The starting design was a 126-residue nanobody directed at a DUF2690 domain-containing protein from Streptomyces, and it sat with its CDR3 loop lying along one of the target's strands. The structures described here, and the effect of every sequence change, were computed rather than measured.

Target sequence (possibly a single domain of the protein): MHGCTGPGCDGLAPGALGCDRADAVVTLAEHRTEEGRRVQVRYGRDCRALWARASGLRAGDRFALRLPGAPARTAGPVGEEEAAGYLATLMTGVSGPDAAAGATACLLPVHGPEECAPVR

Starting nanobody: QVQLVESGGGLVQAGDSLRLSCAASGRISSRYLMGWFRQALGKEREFVAVINWGGGSTYYTDSVKGRFTISRDNAKNTVYLQMNSLKPEDTAVYYCARTGYDYDGLTVVLGGYSYWGQGTQVTVSS

Structure prediction before any mutation:
Amino acid sequence: MHGCTGPGCDGLAPGALGCDRADAVVTLAEHRTEEGRRVQVRYGRDCRALWARASGLRAGDRFALRLPGAPARTAGPVGEEEAAGYLATLMTGVSGPDAAAGATACLLPVHGPEECAPVR
Amino acid sequence: QVQLVESGGGLVQAGDSLRLSCAASGRISSRYLMGWFRQALGKEREFVAVINWGGGSTYYTDSVKGRFTISRDNAKNTVYLQMNSLKPEDTAVYYCARTGYDYDGLTVVLGGYSYWGQGTQVTVSS
Repeated sequence: MHGCTGPGCDGLAPGALGCDRADAVVTLAEHRTEEGRRVQVRYGRDCRALWARASGLRAGDRFALRLPGAPARTAGPVGEEEAAGYLATLMTGVSGPDAAAGATACLLPVHGPEECAPVR
Repeated sequence: QVQLVESGGGLVQAGDSLRLSCAASGRISSRYLMGWFRQALGKEREFVAVINWGGGSTYYTDSVKGRFTISRDNAKNTVYLQMNSLKPEDTAVYYCARTGYDYDGLTVVLGGYSYWGQGTQVTVSS
């Protein structure tokens, strides 16, 4: 069950609309830093939407989904409580997994360089 | 200790079919994904197909959709890749891979897989 599809998912949260169920989601890219931060590009097959998911963050960190031709979806800066769990950006709707070519999930730490996981 | 052994590779002509097998040995967890990856000479290892523990969910890279089918036989602890309508660009070493635990969803990411076979060569001549 899901509450949006493609462009109808733009700017909406994946969890609120059932887009992130285990039987519907594929991880298309992932990066883990030496400091234990993790960022992923997630694709919801039922919703036809992309988002970034991150974990292991520190207070003040941000992370983003970037897709050519679409607005960046940035989350954060994260608070101390939020940093302990998994966090997601809002979604960008797509026509299908082929449209994820060029999508990138990036960690934007409060200190240090940006590190990114591009979909290949 | 989990060991994965691929077989079924060979030299074929464009348009032919092959079936690859991946036999798993050792203790098998009910909470894993099985995938096929391939590496052409001079290129990075790339995702081909994945199947979840229950066998009900599969995902394929675009270039093989409609031509390749991943399946599993739980009684034999074996995963298969049926490769139809082979093309020269399918030439590669094919690797079977397994995650260590049930993944939240499927994954195409190489780093999500903990156990790897030694690979089997598939060569498709034009």

Numbering runs sequentially along each chain, not by an antibody scheme. In CDR3, L106 paired its backbone with target V25 and T27 while resting on V26, and V108 paired with T27 while resting on L28. Binder V109 lay against target T27, A29 and E30, and binder Y103 hydrogen-bonded to E30. Binder D104 formed salt bridges with target R42 and R53, plus a backbone hydrogen bond to R42.

From CDR2, Y59 leaned on target V26 and R45, and T58 made a backbone hydrogen bond to R45. Framework D62 sat near a like charge, target D98. Each mutant was built on the best design so far, called the parent, and compared with it.

When the binder carried S57W, D104Q and V108T, its predicted affinity fell sharply. No reliable pose emerged, so only the old contacts offer clues. Glutamine lacks the charge that D104 presented to the target's arginines, threonine put a hydroxyl where V108 had met target L28, and tryptophan added bulk where S57 had grazed target R45. Any of these could have contributed.

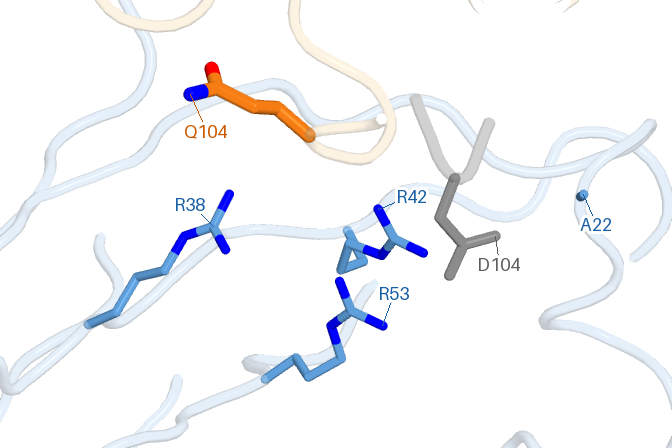
D104Q overlaid on the parent's pose near target R38, R42 and R53, with the old side chain gray, the new one orange and target residues blue. The close-ups each come from a single predicted structure, whose polar contacts are dashed; a bond that most other predictions lack is treated as absent in the text.

Judged against the parent, S57L, T107R and V109N conferred much weaker predicted binding, and the complex could not be modelled with confidence. Binder T107 had only brushed target T27 before becoming a long, charged arginine. Asparagine replaced the nonpolar V109 surface that had covered target T27, A29 and E30. Their effects could not be separated from that of the CDR2 mutation.

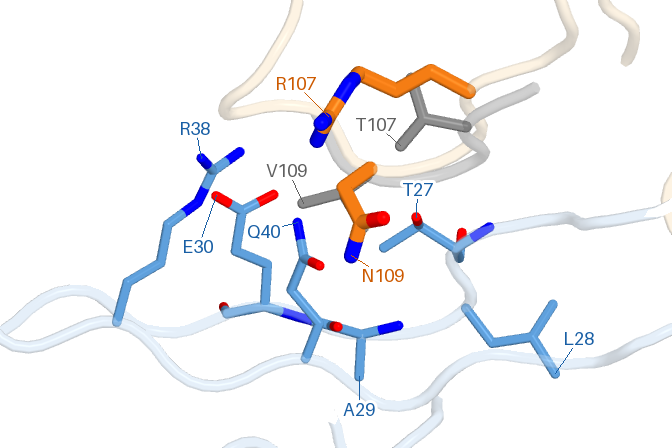
V109N and T107R overlaid on the parent's pose, beside target T27, L28, A29 and E30.

Binding-wise, the S57G, D104L and G105N mutant was predicted to be severely impaired, with no dependable pose. Leucine is close to aspartate in size but cannot form salt bridges with target R42 and R53. Asparagine also added a side chain where binder G105 had skimmed target A22 and V25, possibly crowding the loop.

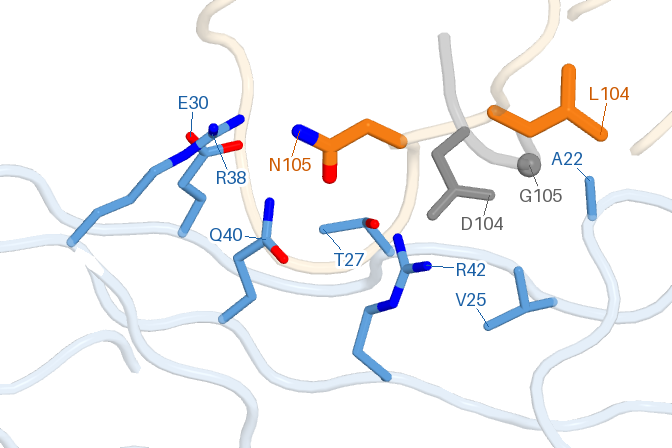
D104L and G105N overlaid on the parent's pose, with target A22, V25, T27 and R42.

With G105W, L106Y and T107Q, the binder's expected affinity dropped steeply, and its placement became uncertain. All three enlarged consecutive residues where CDR3 ran along target V25 to T27. Backbone pairing needs a close approach, so the combined bulk may have been too much. The starting design remained the parent.

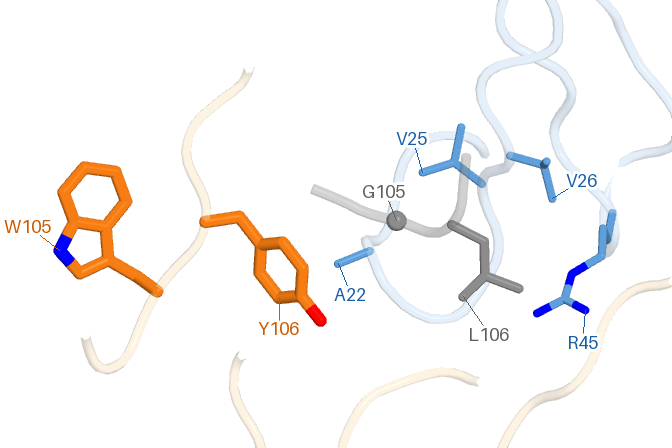
L106Y and G105W overlaid on the parent's pose, near target A22, V25, V26 and R45.

Relative to that parent, T107S, V109A and L110V conferred improved predicted binding. Each made a side chain smaller. Binder S107 lightly touched target V26 and T27, A109 kept only the contact with target A29, and position 110 had no lasting contact before or after.

Elsewhere, binder Y103 gained a hydrogen bond to target T27, and binder Y101 now hydrogen-bonded to E30 and lay against R38, while T58 lost its bond to R45. The trimming may have let the loop settle differently, though no single mutation can take the credit. This mutant became the parent.

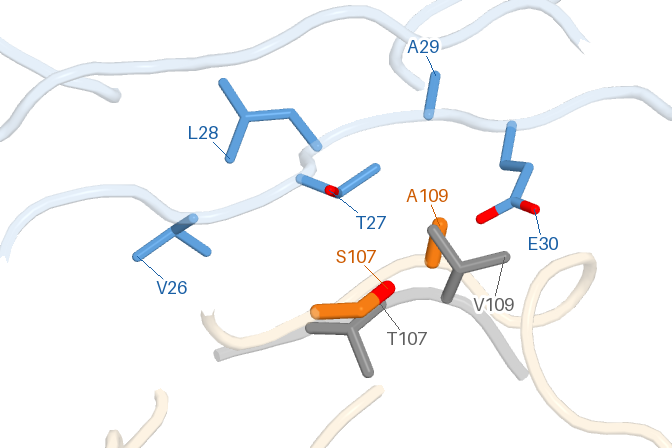
V109A and T107S beside target V26, T27, L28, A29 and E30.

The Y103S mutant was impaired in its predicted binding. In the parent, binder Y103 rested on target T27 and hydrogen-bonded to T27, E30 and Q40, whereas serine made no persistent contact. Both residues have a hydroxyl, but serine is probably too short to deliver it to this polar patch, and it has no ring to pack with. The tyrosine stayed.

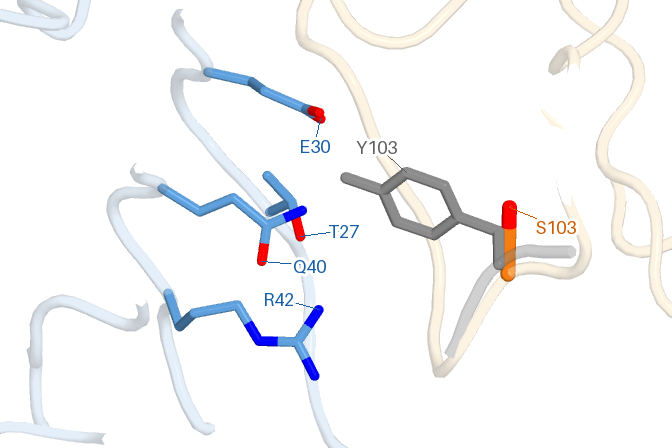
Y103S with target T27, E30, Q40 and R42.

Once the binder carried L106F, A109S and G111D, its predicted affinity rose. Phenylalanine preserved the backbone pairing with target V25 and T27 and packed on V26, which leucine had no longer been doing in this parent. Binder S109 still sat on target A29. Where G111 had grazed target E30, D111 formed a salt bridge with R120 and a backbone hydrogen bond to R32.

Binder V108 also reached target V26, and D62 was no longer close to target D98. Better nonpolar cover and the new charge pair were both plausible contributors. All three mutations were carried forward.

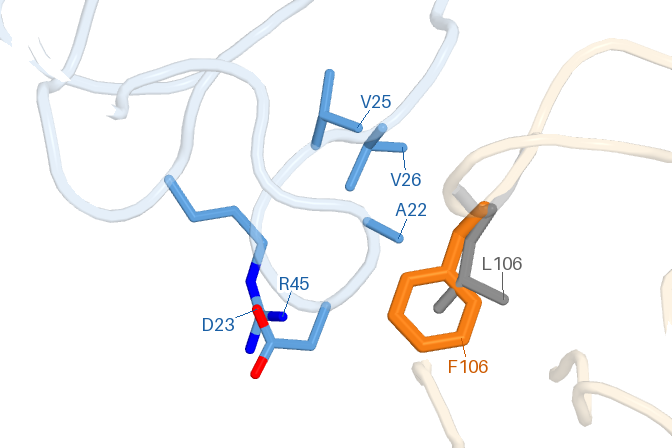
L106F near target D23, V25, V26 and R45.

Set against the new parent, Y59D, S107G and D111P conferred far poorer predicted binding, leaving no trustworthy pose. Aspartate removed the ring that binder Y59 had laid on target V26 and R45, and proline removed the charge that had paired with target R120. Glycine at 107 may also have loosened the stretch of CDR3 that followed the strand.

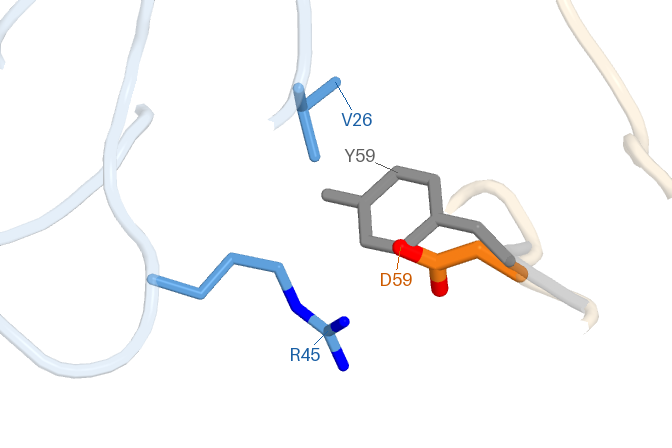
Y59D overlaid on the parent's pose, next to target V26 and R45.

In binding terms, the Y101G mutant was predicted to be greatly improved. Binder Y101 had hydrogen-bonded to target E30 and packed against R38, while glycine had no stable contact, and binder D62 moved back near target D98. The contacts therefore do not explain the gain. Glycine may have relieved crowding or allowed a better loop shape, a reminder that a residue can make attractive contacts and still cost more than it gives. Y101G joined the parent.

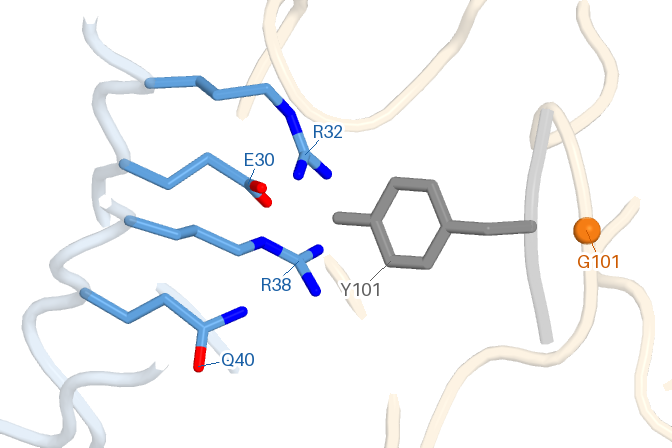
Y101G with target E30, R32, R38 and Q40.

With S109N alone, the binder's computed affinity fell a long way. Asparagine sat against target A29 just as serine had, so the contacts show no clear cause. A larger amide may be hard to accommodate so near the strand without partners for its polar atoms. Serine was kept.

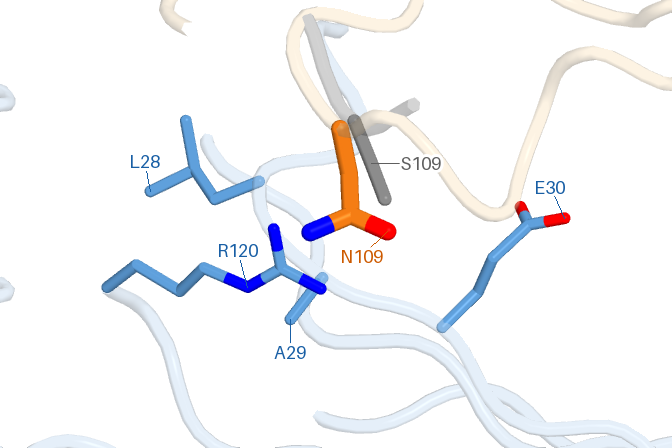
S109N beside target L28, A29, E30 and R120.

Compared with the parent, F106I conferred diminished predicted binding. Isoleucine retained the backbone bonds to target V25 and T27 and the packing on V26, but lost the contact that the phenylalanine by now made with target D23. The broad, flat ring seemed to cover this surface better than a shorter, branched side chain.

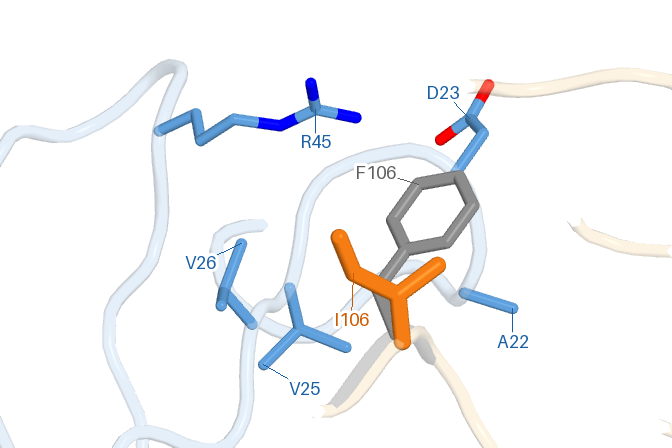
F106I with target D23, V25, V26 and R45.

As for the Y59W, D104Y and S109W mutant, its predicted binding was badly impaired and no convincing pose was found. Tyrosine at 104 gave up the salt bridges to target R42 and R53. Tryptophans enlarged the binder both over target V26 and R45 and at the small contact with A29. Lost charge and crowding were each possible causes.

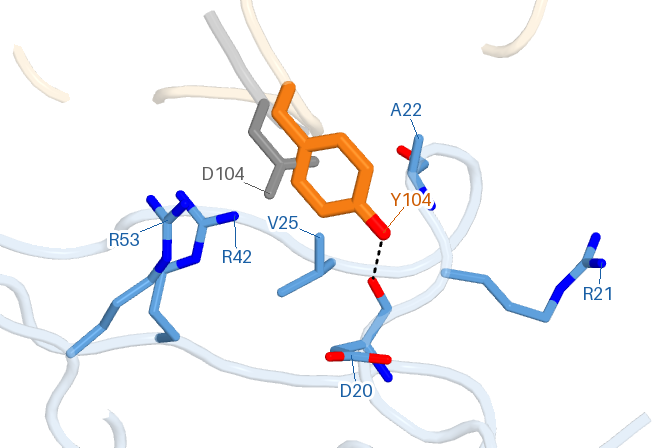
D104Y among target A22, V25, R42 and R53.

When the binder bore Y59S, D104G and V108G, its expected affinity dropped heavily, again without a settled pose. These mutations stripped away the ring on target V26 and R45, the carboxylate facing R42 and R53, and the valine side chain on L28. Glycine can still make backbone hydrogen bonds, but these apparently could not hold the site after so much was removed.

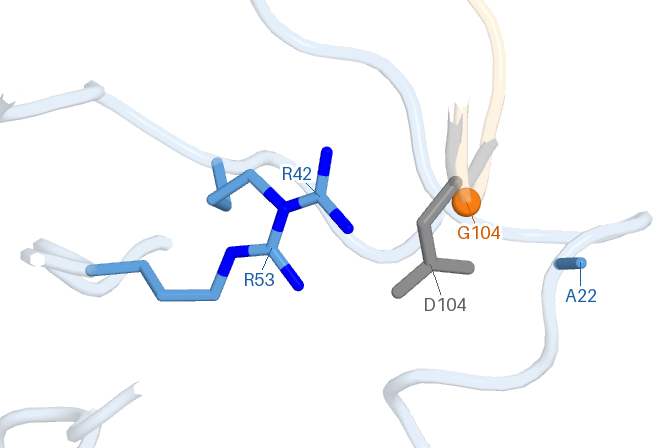
D104G overlaid on the parent's pose, near target A22, R42 and R53.

Judged against the same parent, Y59W, G105Y and S109P conferred much weaker predicted binding, and the docking was unreliable. Tryptophan enlarged the CDR2 contact, and tyrosine put a ring where binder G105 had passed target A22 and V25. Proline constrained the backbone directly after V108, which paired with target T27. The blame could not be divided among them.

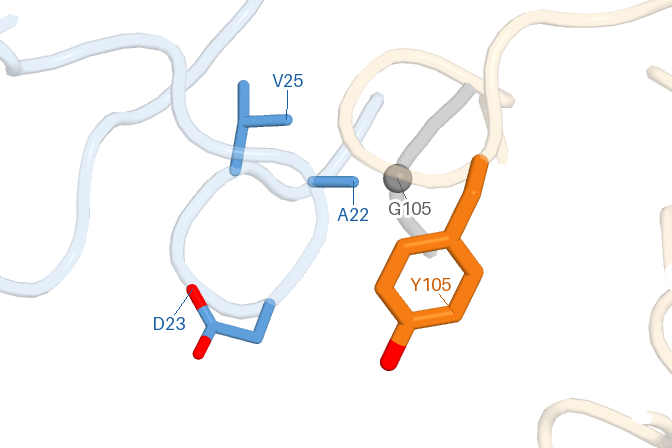
G105Y overlaid on the parent's pose, beside target A22, D23 and V25.

Binding-wise, the G105P mutant was predicted to be severely impaired, with no credible pose. Binder G105 made only slight contact with target A22 and V25, but it linked the charged D104 to the strand-paired F106. It may have supplied a turn, or a close fit, that residues with side chains could not. That would also agree with the asparagine, tryptophan and tyrosine mutants, although those carried other changes.

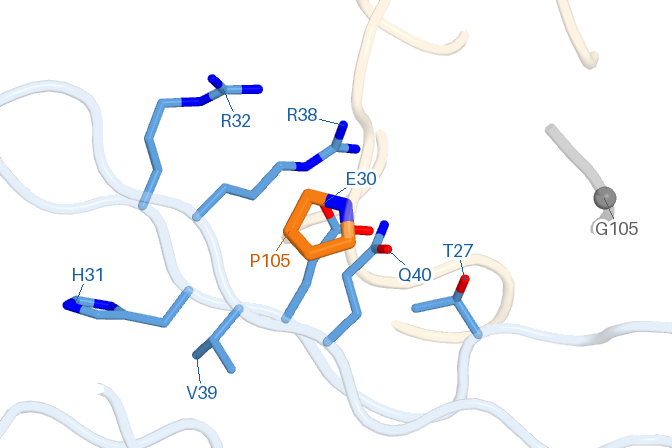
G105P overlaid on the parent's pose, with target T27, E30, R38 and Q40.

With F106I, S109D and G112E, the binder's predicted affinity fell steeply and its pose could not be trusted. F106I alone had done less harm, which implicated one or both acidic residues. Binder S109 had rested on target A29 and G112 had brushed E30, so the new carboxylates may have been repelled by that glutamate.

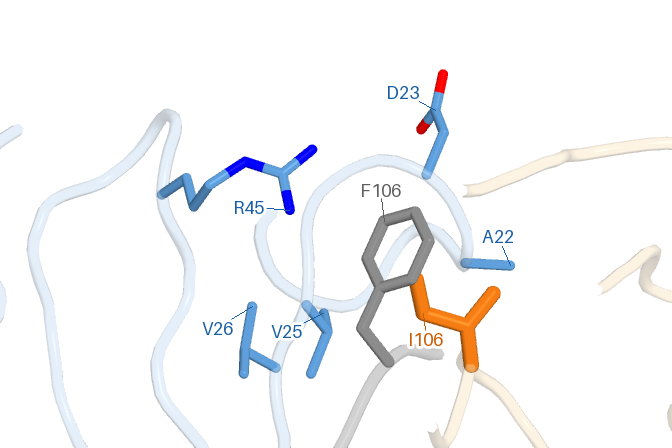
F106I near target A22, D23, V25 and V26.

Against the parent, F106L, S109V and D111G, each a return to the starting residue, conferred diminished predicted binding. Leucine kept the backbone pairing and the contact with target V26 but lost D23. Binder D111 had only been grazing target E30 in this parent, and glycine made no lasting contact.

Valine at 109 spread across target T27, L28, A29 and E30, and binder T58 regained its bond to R45, yet binder Y103 lost its hydrogen bonds to E30 and Q40. The wider valine contact may have come at the tyrosine's expense, though this mutant did not isolate it.

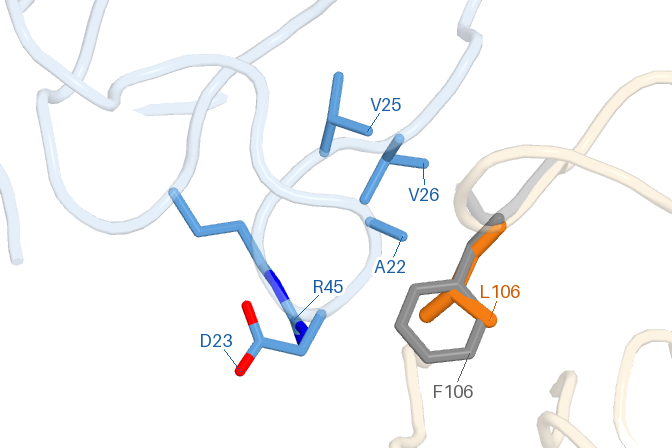
F106L with target D23, V25, V26 and R45.

The Y103R, F106Q and V108H mutant was strongly impaired in predicted binding and gave no reliable pose. Arginine replaced the tyrosine that served target T27, E30 and Q40, and might have been repelled by nearby target R42. Glutamine and histidine put polar groups where nonpolar side chains had covered target V26 and L28.

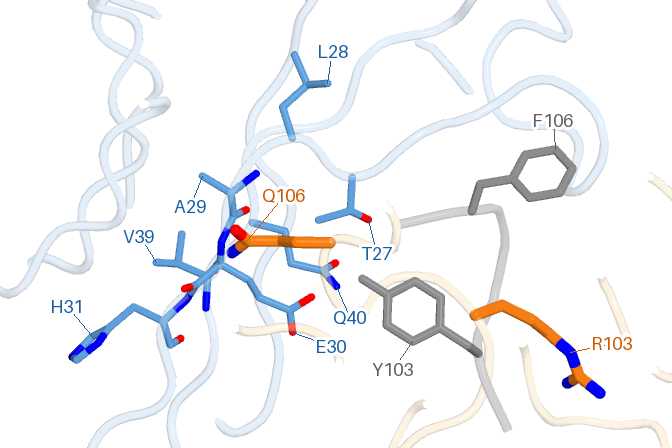
Y103R and F106Q overlaid on the parent's pose, near target T27, L28, E30 and Q40.

The best design overall was thus the parent established by Y101G. It differed from the start by Y101G, L106F, T107S, V109S, L110V and G111D, all in CDR3, and was predicted to bind far better, with a confidently modelled interface. In that model, target R120 formed a salt bridge with framework E44, and binder D62 still lay near target D98.

Final nanobody: QVQLVESGGGLVQAGDSLRLSCAASGRISSRYLMGWFRQALGKEREFVAVINWGGGSTYYTDSVKGRFTISRDNAKNTVYLQMNSLKPEDTAVYYCARTGGDYDGFSVSVDGYSYWGQGTQVTVSS

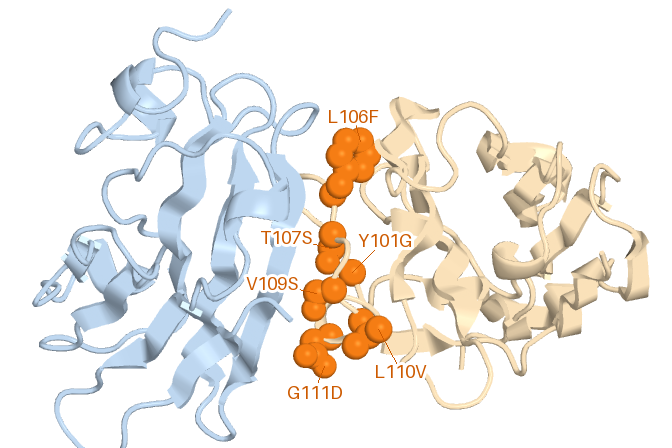
The whole final complex, with the target pale blue, the binder pale orange and the side chains that differ from the start as orange spheres.

For this target, the predictions favored a CDR3 that paired its backbone with V25 and T27 through binder positions 106 and 108. They favored phenylalanine at 106 to cover target D23 and V26, tyrosine at 103 to reach T27, E30 and Q40, a small residue such as serine at 109 against A29, and glycine at 101 and 105. Aspartate at 104 facing target R42 and R53, valine at 108 on L28, and tyrosine at 59 on V26 and R45 also appeared worth keeping, although they were only ever changed alongside other residues.

The predictions disfavored proline at 105, asparagine at 109, and shorter replacements for the rings at 103 and 106. Less directly, they argued against crowding the strand with bulky residues or adding acidic ones at 109 and 112, near target E30.